Student: The target is small ribosomal subunit protein uS7 from Tremblaya princeps.
Target sequence: MARKCGAVKLRSCCDPLFEAPEVGRLVNLVMVSGKKTVAARIVYTALAMLSPDRRRSYELLMQALHNIKPSAEIRTRRMGGASYRVPAEICSKRRMSLALRWLKSAAMRRRERYAHVRLYNEILDALSRRGGAVRQRDEVHRLAHANRAFSHSRRG
Starting binder: DSEELEEELDELEEEQDELIDKLQELYDEFLELREELNRLKAEGASSEEIEEVKEKLKEVKEKIKELAKKLHKVTQKMQEVEEKLDEIEEEEQ

Structure prediction before any mutation:
Amino acid sequence: MARKCGAVKLRSCCDPLFEAPEVGRLVNLVMVSGKKTVAARIVYTALAMLSPDRRRSYELLMQALHNIKPSAEIRTRRMGGASYRVPAEICSKRRMSLALRWLKSAAMRRRERYAHVRLYNEILDALSRRGGAVRQRDEVHRLAHANRAFSHSRRG
Amino acid sequence: DSEELEEELDELEEEQDELIDKLQELYDEFLELREELNRLKAEGASSEEIEEVKEKLKEVKEKIKELAKKLHKVTQKMQEVEEKLDEIEEEEQ
């Protein structure tokens, strides 16, 4: 049966080498044209550059992702026929998804020649609370804060 | 001396490239062996066949661990040399 990969269980997005779902999700985000093995090479190489120990590399990745995760975002709402932007809180799963997306996007915008170097350097910058992914989070927070203040200032 | 540091950096970059190439070959081998193991389990292969693949997986993981140690050391040394070059450029500027 060419059916799904045993749907329930397997944590099918878990990476076989690091045995962690966040690594598997990062590999999927990095993947171009279905070339998962190429994407895995990029991610594994970047993580190996962080630390010789895979558990420690995973911990560093998770710390970087924690530094990128947003607590709020802006959503467009329609009320009374008008559209306006309001801050919204973000559930835990979406926070991680955004962090992974921003990490990948920021890494790909870097100028280094090799993708694994771009990813490695973006992770290092995020660990120091710098870099494009952290700046993306900061911008979203700034916008959320500005809109929250505007909404409440009507009362004083 | 900046010329010496640039030569050292070039040598380290070449060493890093070689280690990365070897690691990526091992990553490919690991992934292939994991697929083979899954296939053998699904087919109900003998425990001897399954253990043979498990032993190969263990060997590849150990090689990955050893090369990752070397890669990390080379990467750290490169950062040190780059810092020294940056200091020299600041002084010359």
Structures and outcomes alike are computed here: "better" and "worse" reflect predictions about the interface, not measured affinities.
The first mutant carries two substitutions, Y27W and T75N. Tyr27, on the binder's helix 1, rests against the target's Leu17 and Tyr44 and hydrogen-bonds to the backbone of Tyr44. Thr75, on helix 2, lightly touches the target's Met49 and Tyr120. What happens?

Tutor: Predicted binding is greatly reduced, so the starting design remains the incumbent. The model no longer places the binder with confidence, which leaves no new contacts to read. Tryptophan is bulkier than tyrosine and may fit poorly beside Tyr44, but the pair can't be separated here.

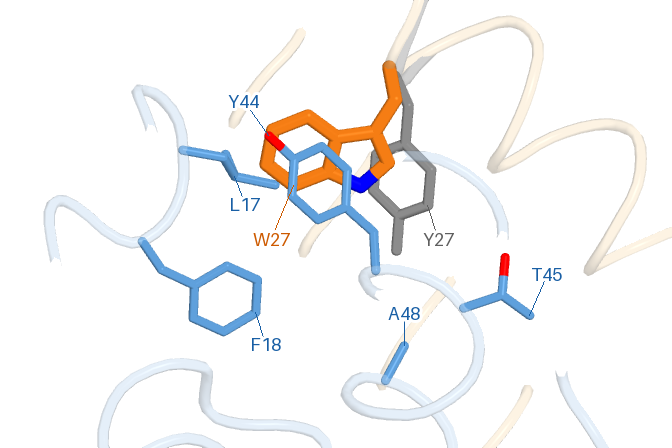
Y27W laid onto the earlier pose, near target Leu17, Tyr44 and Thr45; old side chain gray, new one orange, target residues blue. Dashes in these pictures mark polar contacts in a single prediction; the text follows the consensus of the predictions, so the two can differ.

Student: Next is L31K. Leu31, on helix 1, has only light contact with the target's Pro16, Thr37, Ala40 and Tyr44. Does a lysine work there?

Tutor: The modelled interface deteriorates sharply, and the substitution is dropped. The binder's placement becomes uncertain again. A likely reason is that lysine brings a positive charge to a largely nonpolar patch that leucine suits better.

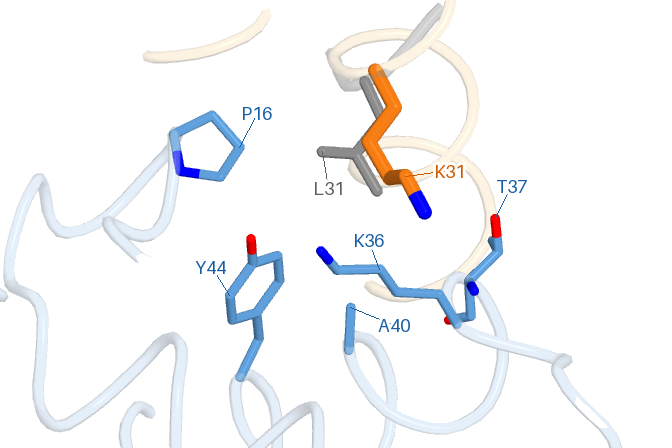
L31K laid onto the earlier pose, with target Pro16, Thr37, Ala40 and Tyr44.

Student: Then S2L with Q24D. Ser2, near the start of helix 1, has no steady contact with the target. Gln24, further along that helix, lies against the target's Arg41 and hydrogen-bonds to Thr45. Couldn't an aspartate pair with Arg41?

Tutor: That is a reasonable hope, but predicted binding is much reduced and the incumbent stays. No trustworthy arrangement emerges in which to look for such a pair. Aspartate is shorter than glutamine, so it may not reach as well; still, S2L changes at the same time, and the blame can't be assigned yet.

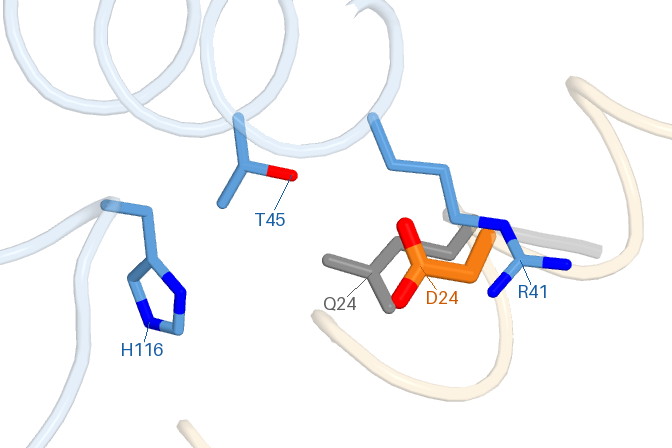
Q24D laid onto the earlier pose, with target Arg41, Thr45 and His116.

Student: What about T75A alone? Thr75 still only grazes the target's Met49 and Tyr120.

Tutor: The mutant falls far behind the incumbent in the predictions. Alanine is smaller and lacks the hydroxyl, so it may lose what little contact threonine has. Such a slight contact doesn't really explain so large a drop, though, and the model offers no reliable pose to settle it.

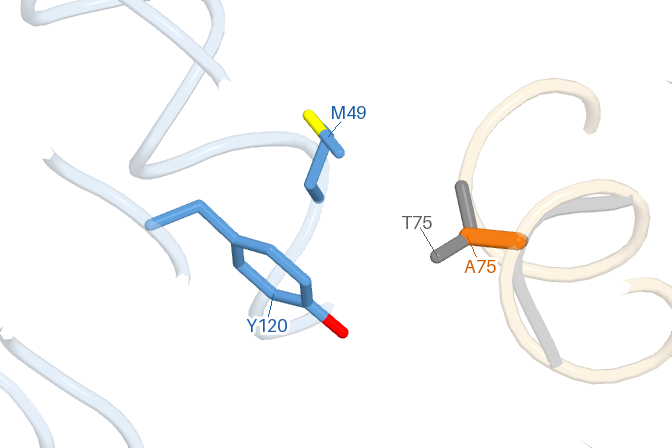
T75A laid onto the earlier pose, with target Met49 and Tyr120.

Student: The next mutant combines D28Y and H72M. Asp28, on helix 1, forms a salt bridge with the target's Arg41. His72, on helix 2, sits against Ser51 and Pro52 in a target loop.

Tutor: Predicted binding drops steeply, and neither substitution is kept. The binder can't be positioned confidently. Tyrosine has no negative charge to offer Arg41, which probably matters, but how much of the loss belongs to H72M remains open.

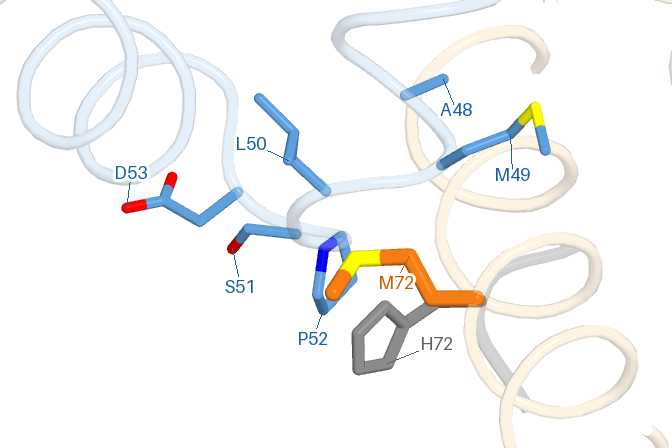
H72M laid onto the earlier pose, with target Met49, Leu50, Ser51 and Pro52.

Student: Now F30R. Phe30, on helix 1, covers the target's Pro16 and Leu17.

Tutor: The modelled interface is badly weakened, and phenylalanine stays. With no dependable pose, the reason is an inference: arginine puts a charge where a nonpolar ring had been resting on two nonpolar residues.

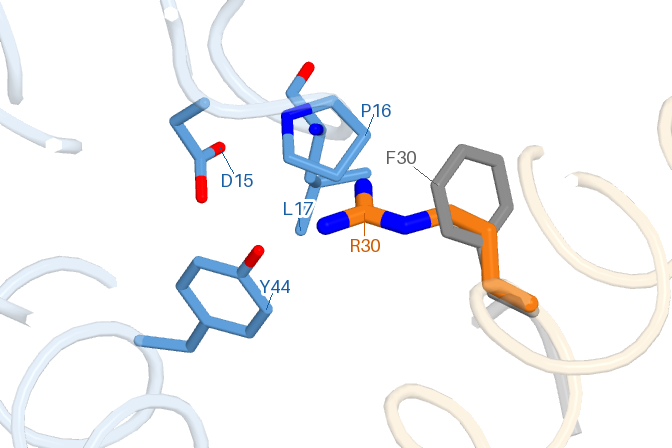
F30R laid onto the earlier pose, with target Pro16, Leu17 and Tyr44.

Student: And L23W? Leu23, on helix 1, makes slight contact with the target's Ala48.

Tutor: This mutant is also much worse by prediction, so the incumbent is unchanged. The interface isn't resolved with any certainty. Tryptophan is far larger than leucine, and there may be no room for it next to Ala48.

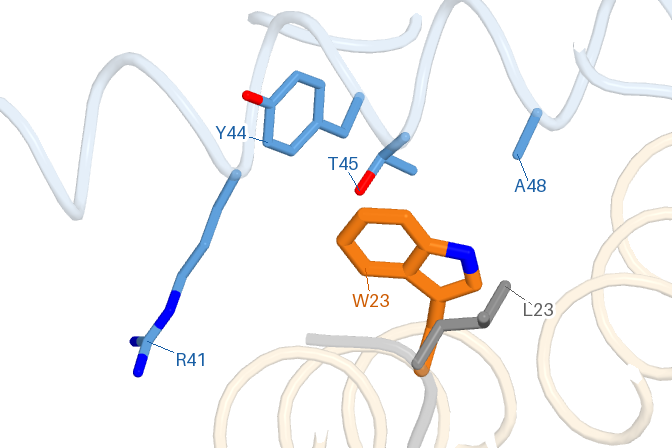
L23W, with target Arg41, Tyr44, Thr45 and Ala48.

Student: Suppose the aromatic ring moves instead: L23Y together with Y27L. Leu23 grazes Ala48, while Tyr27 contacts Leu17 and Tyr44 and bonds to the Tyr44 backbone.

Tutor: The swap costs a great deal of predicted binding, and it isn't carried forward. No confident contacts remain. Leucine can't make the side-chain hydrogen bond that Tyr27 makes, and tyrosine adds bulk at position 23; either could contribute, and this mutant doesn't say which.

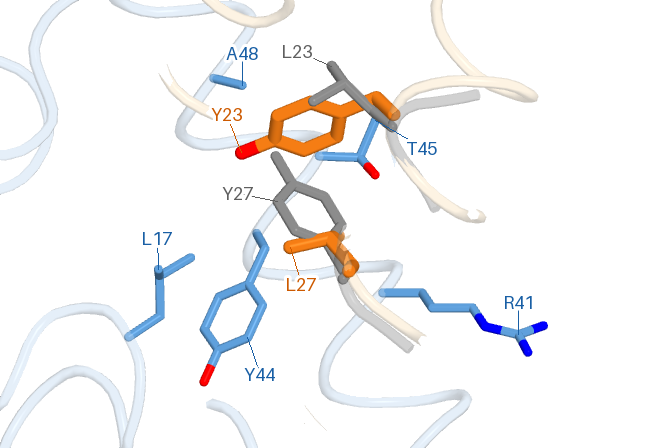
Y27L and L23Y, with target Leu17, Tyr44, Thr45 and Ala48.

Student: What does A68F do? Ala68, on helix 2, lies close to the target's Ala48 and Pro52 but has little contact with them.

Tutor: The modelled interface deteriorates severely, so alanine stays. The model loses its grip on where the binder sits. Phenylalanine's size is the likely problem, since it may push the helix away from a closely approached surface.

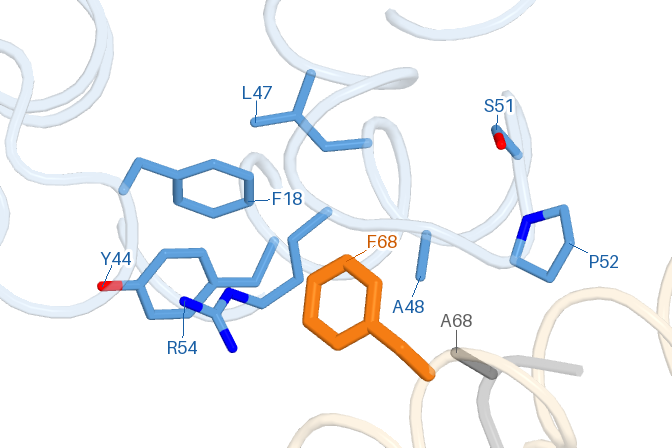
A68F, with target Ala48, Ser51, Pro52 and Arg54.

Student: Next, Y27R plus K61T. Tyr27 has the same contacts as before. Lys61, on helix 2, is near the target's Arg54, a like charge. Wouldn't threonine ease that repulsion?

Tutor: It might, yet the mutant as a whole is predicted to be far worse, and the incumbent stands. Its pose is too uncertain to show any relief at Arg54. Y27R trades an aromatic ring for a positive charge, a plausible cause, but K61T on its own remains unjudged.

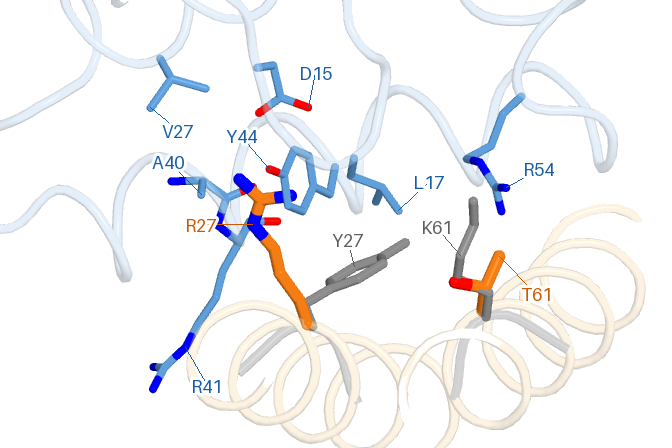
Y27R and K61T laid onto the earlier pose, with target Leu17, Arg41, Tyr44 and Arg54.

Student: Q79R, then. Gln79, on helix 2, hydrogen-bonds to the target's Tyr120.

Tutor: Predicted binding is improved, and this mutant becomes the new incumbent. Arg79 now lies along the target's Leu124, and the binder's Thr75 settles against Met49. Arginine's longer side chain probably lets it reach more of the target's surface.

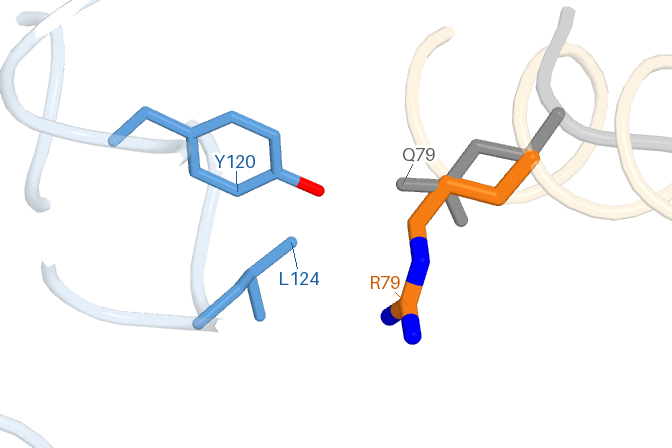
Q79R, with target Tyr120 and Leu124.

Student: With Arg79 in place, what about L31I? Leu31 now rests against the target's Tyr44.

Tutor: The modelled interface is worse, plainly though not drastically, so Leu31 is retained. Ile31 has only faint contact with Pro16 and Tyr44. The binder's Arg34 gains a hydrogen bond to the backbone of Pro16, which evidently doesn't compensate. Isoleucine is as greasy as leucine but shaped differently, and that may cost it the fit against Tyr44.

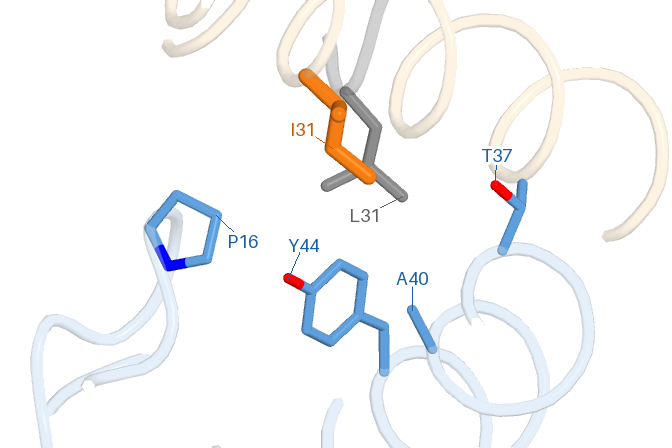
L31I, with target Pro16, Thr37, Ala40 and Tyr44.

Student: Can Q24D be tried without S2L? Gln24 still contacts Arg41 and hydrogen-bonds to Thr45.

Tutor: Alone, it is again predicted to be much worse, and glutamine stays. So Q24D is enough to cause a large loss without S2L, at least in this incumbent. The pose is unreliable once more. A negative charge near Arg41 apparently doesn't make up for the shorter side chain.

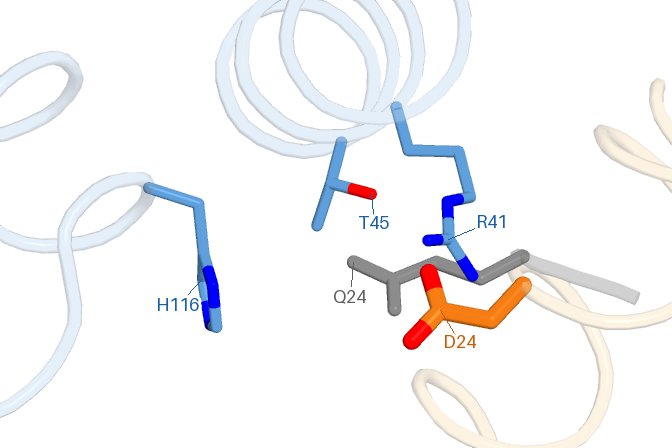
Q24D, with target Arg41, Thr45 and His116.

Student: Then Q24L, which keeps roughly the length of glutamine but not its polarity?

Tutor: Predicted binding is heavily reduced here too, and the incumbent holds. No firm contacts can be read. Leucine can't hydrogen-bond to Thr45 through its side chain, so the position seems to need both reach and polarity.

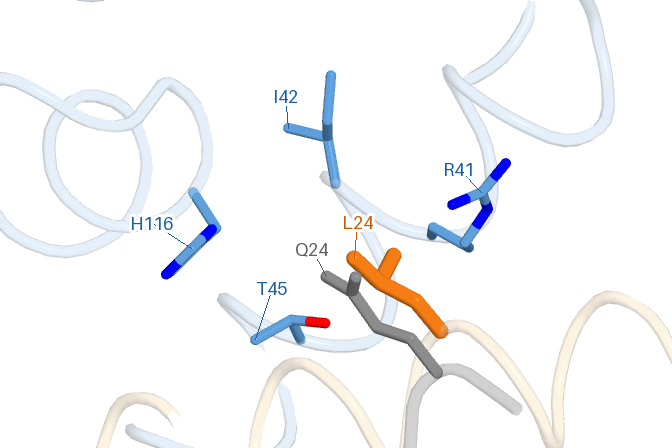
Q24L laid onto the earlier pose, with target Arg41, Thr45 and His116.

Student: Now H72V. In this incumbent His72 hydrogen-bonds to the backbone of the target's Met49 and Leu50, as well as touching Ser51 and Pro52.

Tutor: The mutant ranks far below the incumbent, and His72 remains. The modelled placement is not trustworthy. Valine is smaller and has no polar group to replace those hydrogen bonds, which is the likeliest cause.

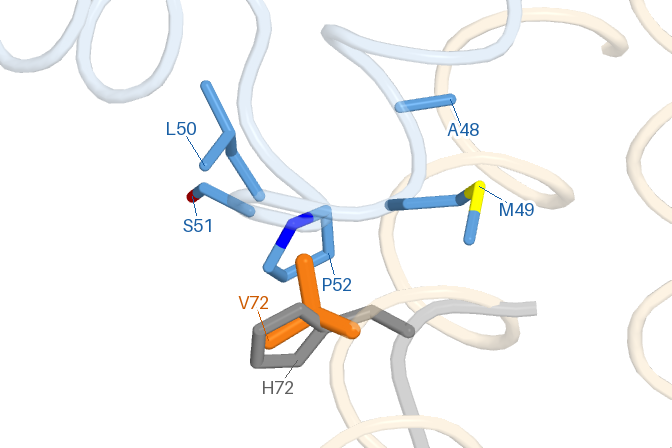
H72V laid onto the earlier pose, with target Met49, Leu50, Ser51 and Pro52.

Student: What does Q76M bring? Gln76, on helix 2, has no lasting contact with the target.

Tutor: The modelled interface improves, and Q76M joins Q79R in the new incumbent. Met76 makes light contact with the target's Met49 and Tyr120. A nonpolar side chain probably suits those neighbors better than glutamine does, although such faint contacts explain the gain only in part.

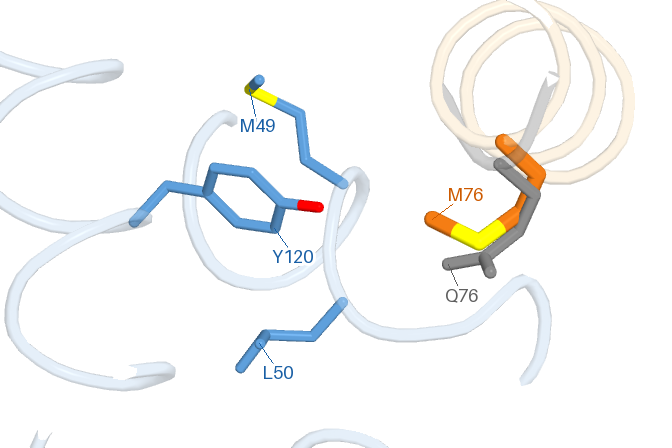
Q76M, with target Met49, Leu50 and Tyr120.

Student: F30W keeps an aromatic ring over Pro16 and Leu17, where Phe30 sits. Is that enough?

Tutor: Not in the predictions: binding is expected to be much weaker, and Phe30 is kept. The binder is no longer placed with confidence. Since tryptophan is aromatic too, its extra size may be what this spot can't take.

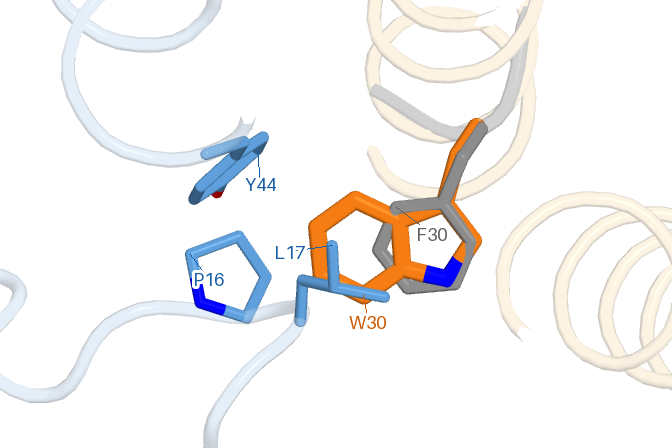
F30W laid onto the earlier pose, with target Pro16, Leu17 and Tyr44.

Student: The next mutant has I20V and K65H. Ile20, on helix 1, touches the target's Thr45 and His116; Lys65, on helix 2, has no steady contact.

Tutor: Predicted binding is improved, and both substitutions are carried forward. Val20 keeps Thr45 but loses His116, while His65 hydrogen-bonds to the backbone of Pro52. That new bond is a plausible source of the gain, but the two changes were never tested apart.

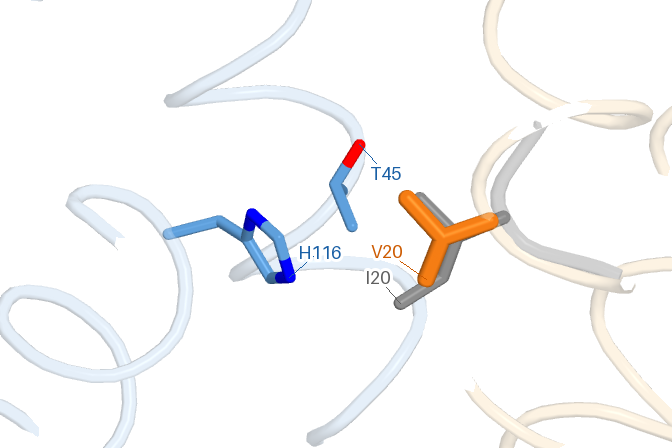
I20V, with target Thr45 and His116.

Student: So which design is best overall?

Tutor: This last one, with I20V, K65H, Q76M and Q79R. It is predicted to be far better than the starting design, with a confidently modelled interface.
Final binder: DSEELEEELDELEEEQDELVDKLQELYDEFLELREELNRLKAEGASSEEIEEVKEKLKEVKEKIHELAKKLHKVTMKMREVEEKLDEIEEEEQ

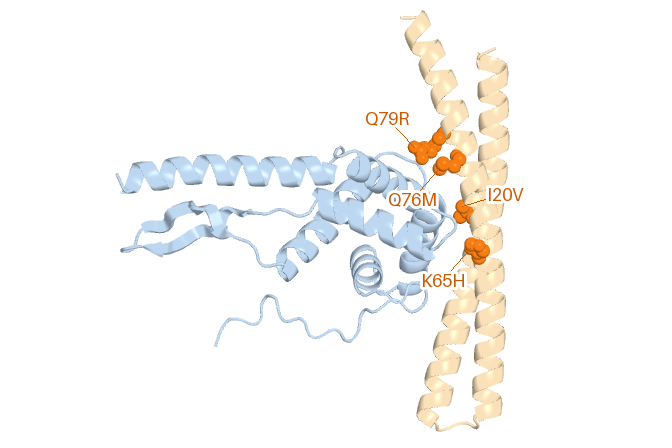
The whole final complex, target pale blue and binder pale orange, with the changed side chains as orange spheres.

Student: What does this target want from a binder?

Tutor: On helix 1, the predictions favor a nonpolar residue of the right size against Pro16, Leu17 and Tyr44: Phe30 outranks both arginine and tryptophan, and Leu31 outranks lysine and, by less, isoleucine. Gln24 should stay long and polar for Arg41 and Thr45. Tyr27 and Asp28 look valuable, for Tyr44 and Arg41 respectively, but their replacements were only tried alongside other changes.

On helix 2, a side chain that can hydrogen-bond to the target's backbone is favored at position 72, where histidine reaches Met49 and Leu50, and perhaps at 65, near Pro52. Thr75 is best left alone, for reasons the contacts only partly show. Methionine at 76 and arginine at 79 are favored near Met49 and Tyr120; in the final model Arg79 hydrogen-bonds to Tyr120.

What to avoid is large aromatics where the helices run close to Ala48, at Leu23 and Ala68, and positive charge at positions 30 and 31. Lys61 still sits near Arg54, and whether replacing it alone would help remains an open question.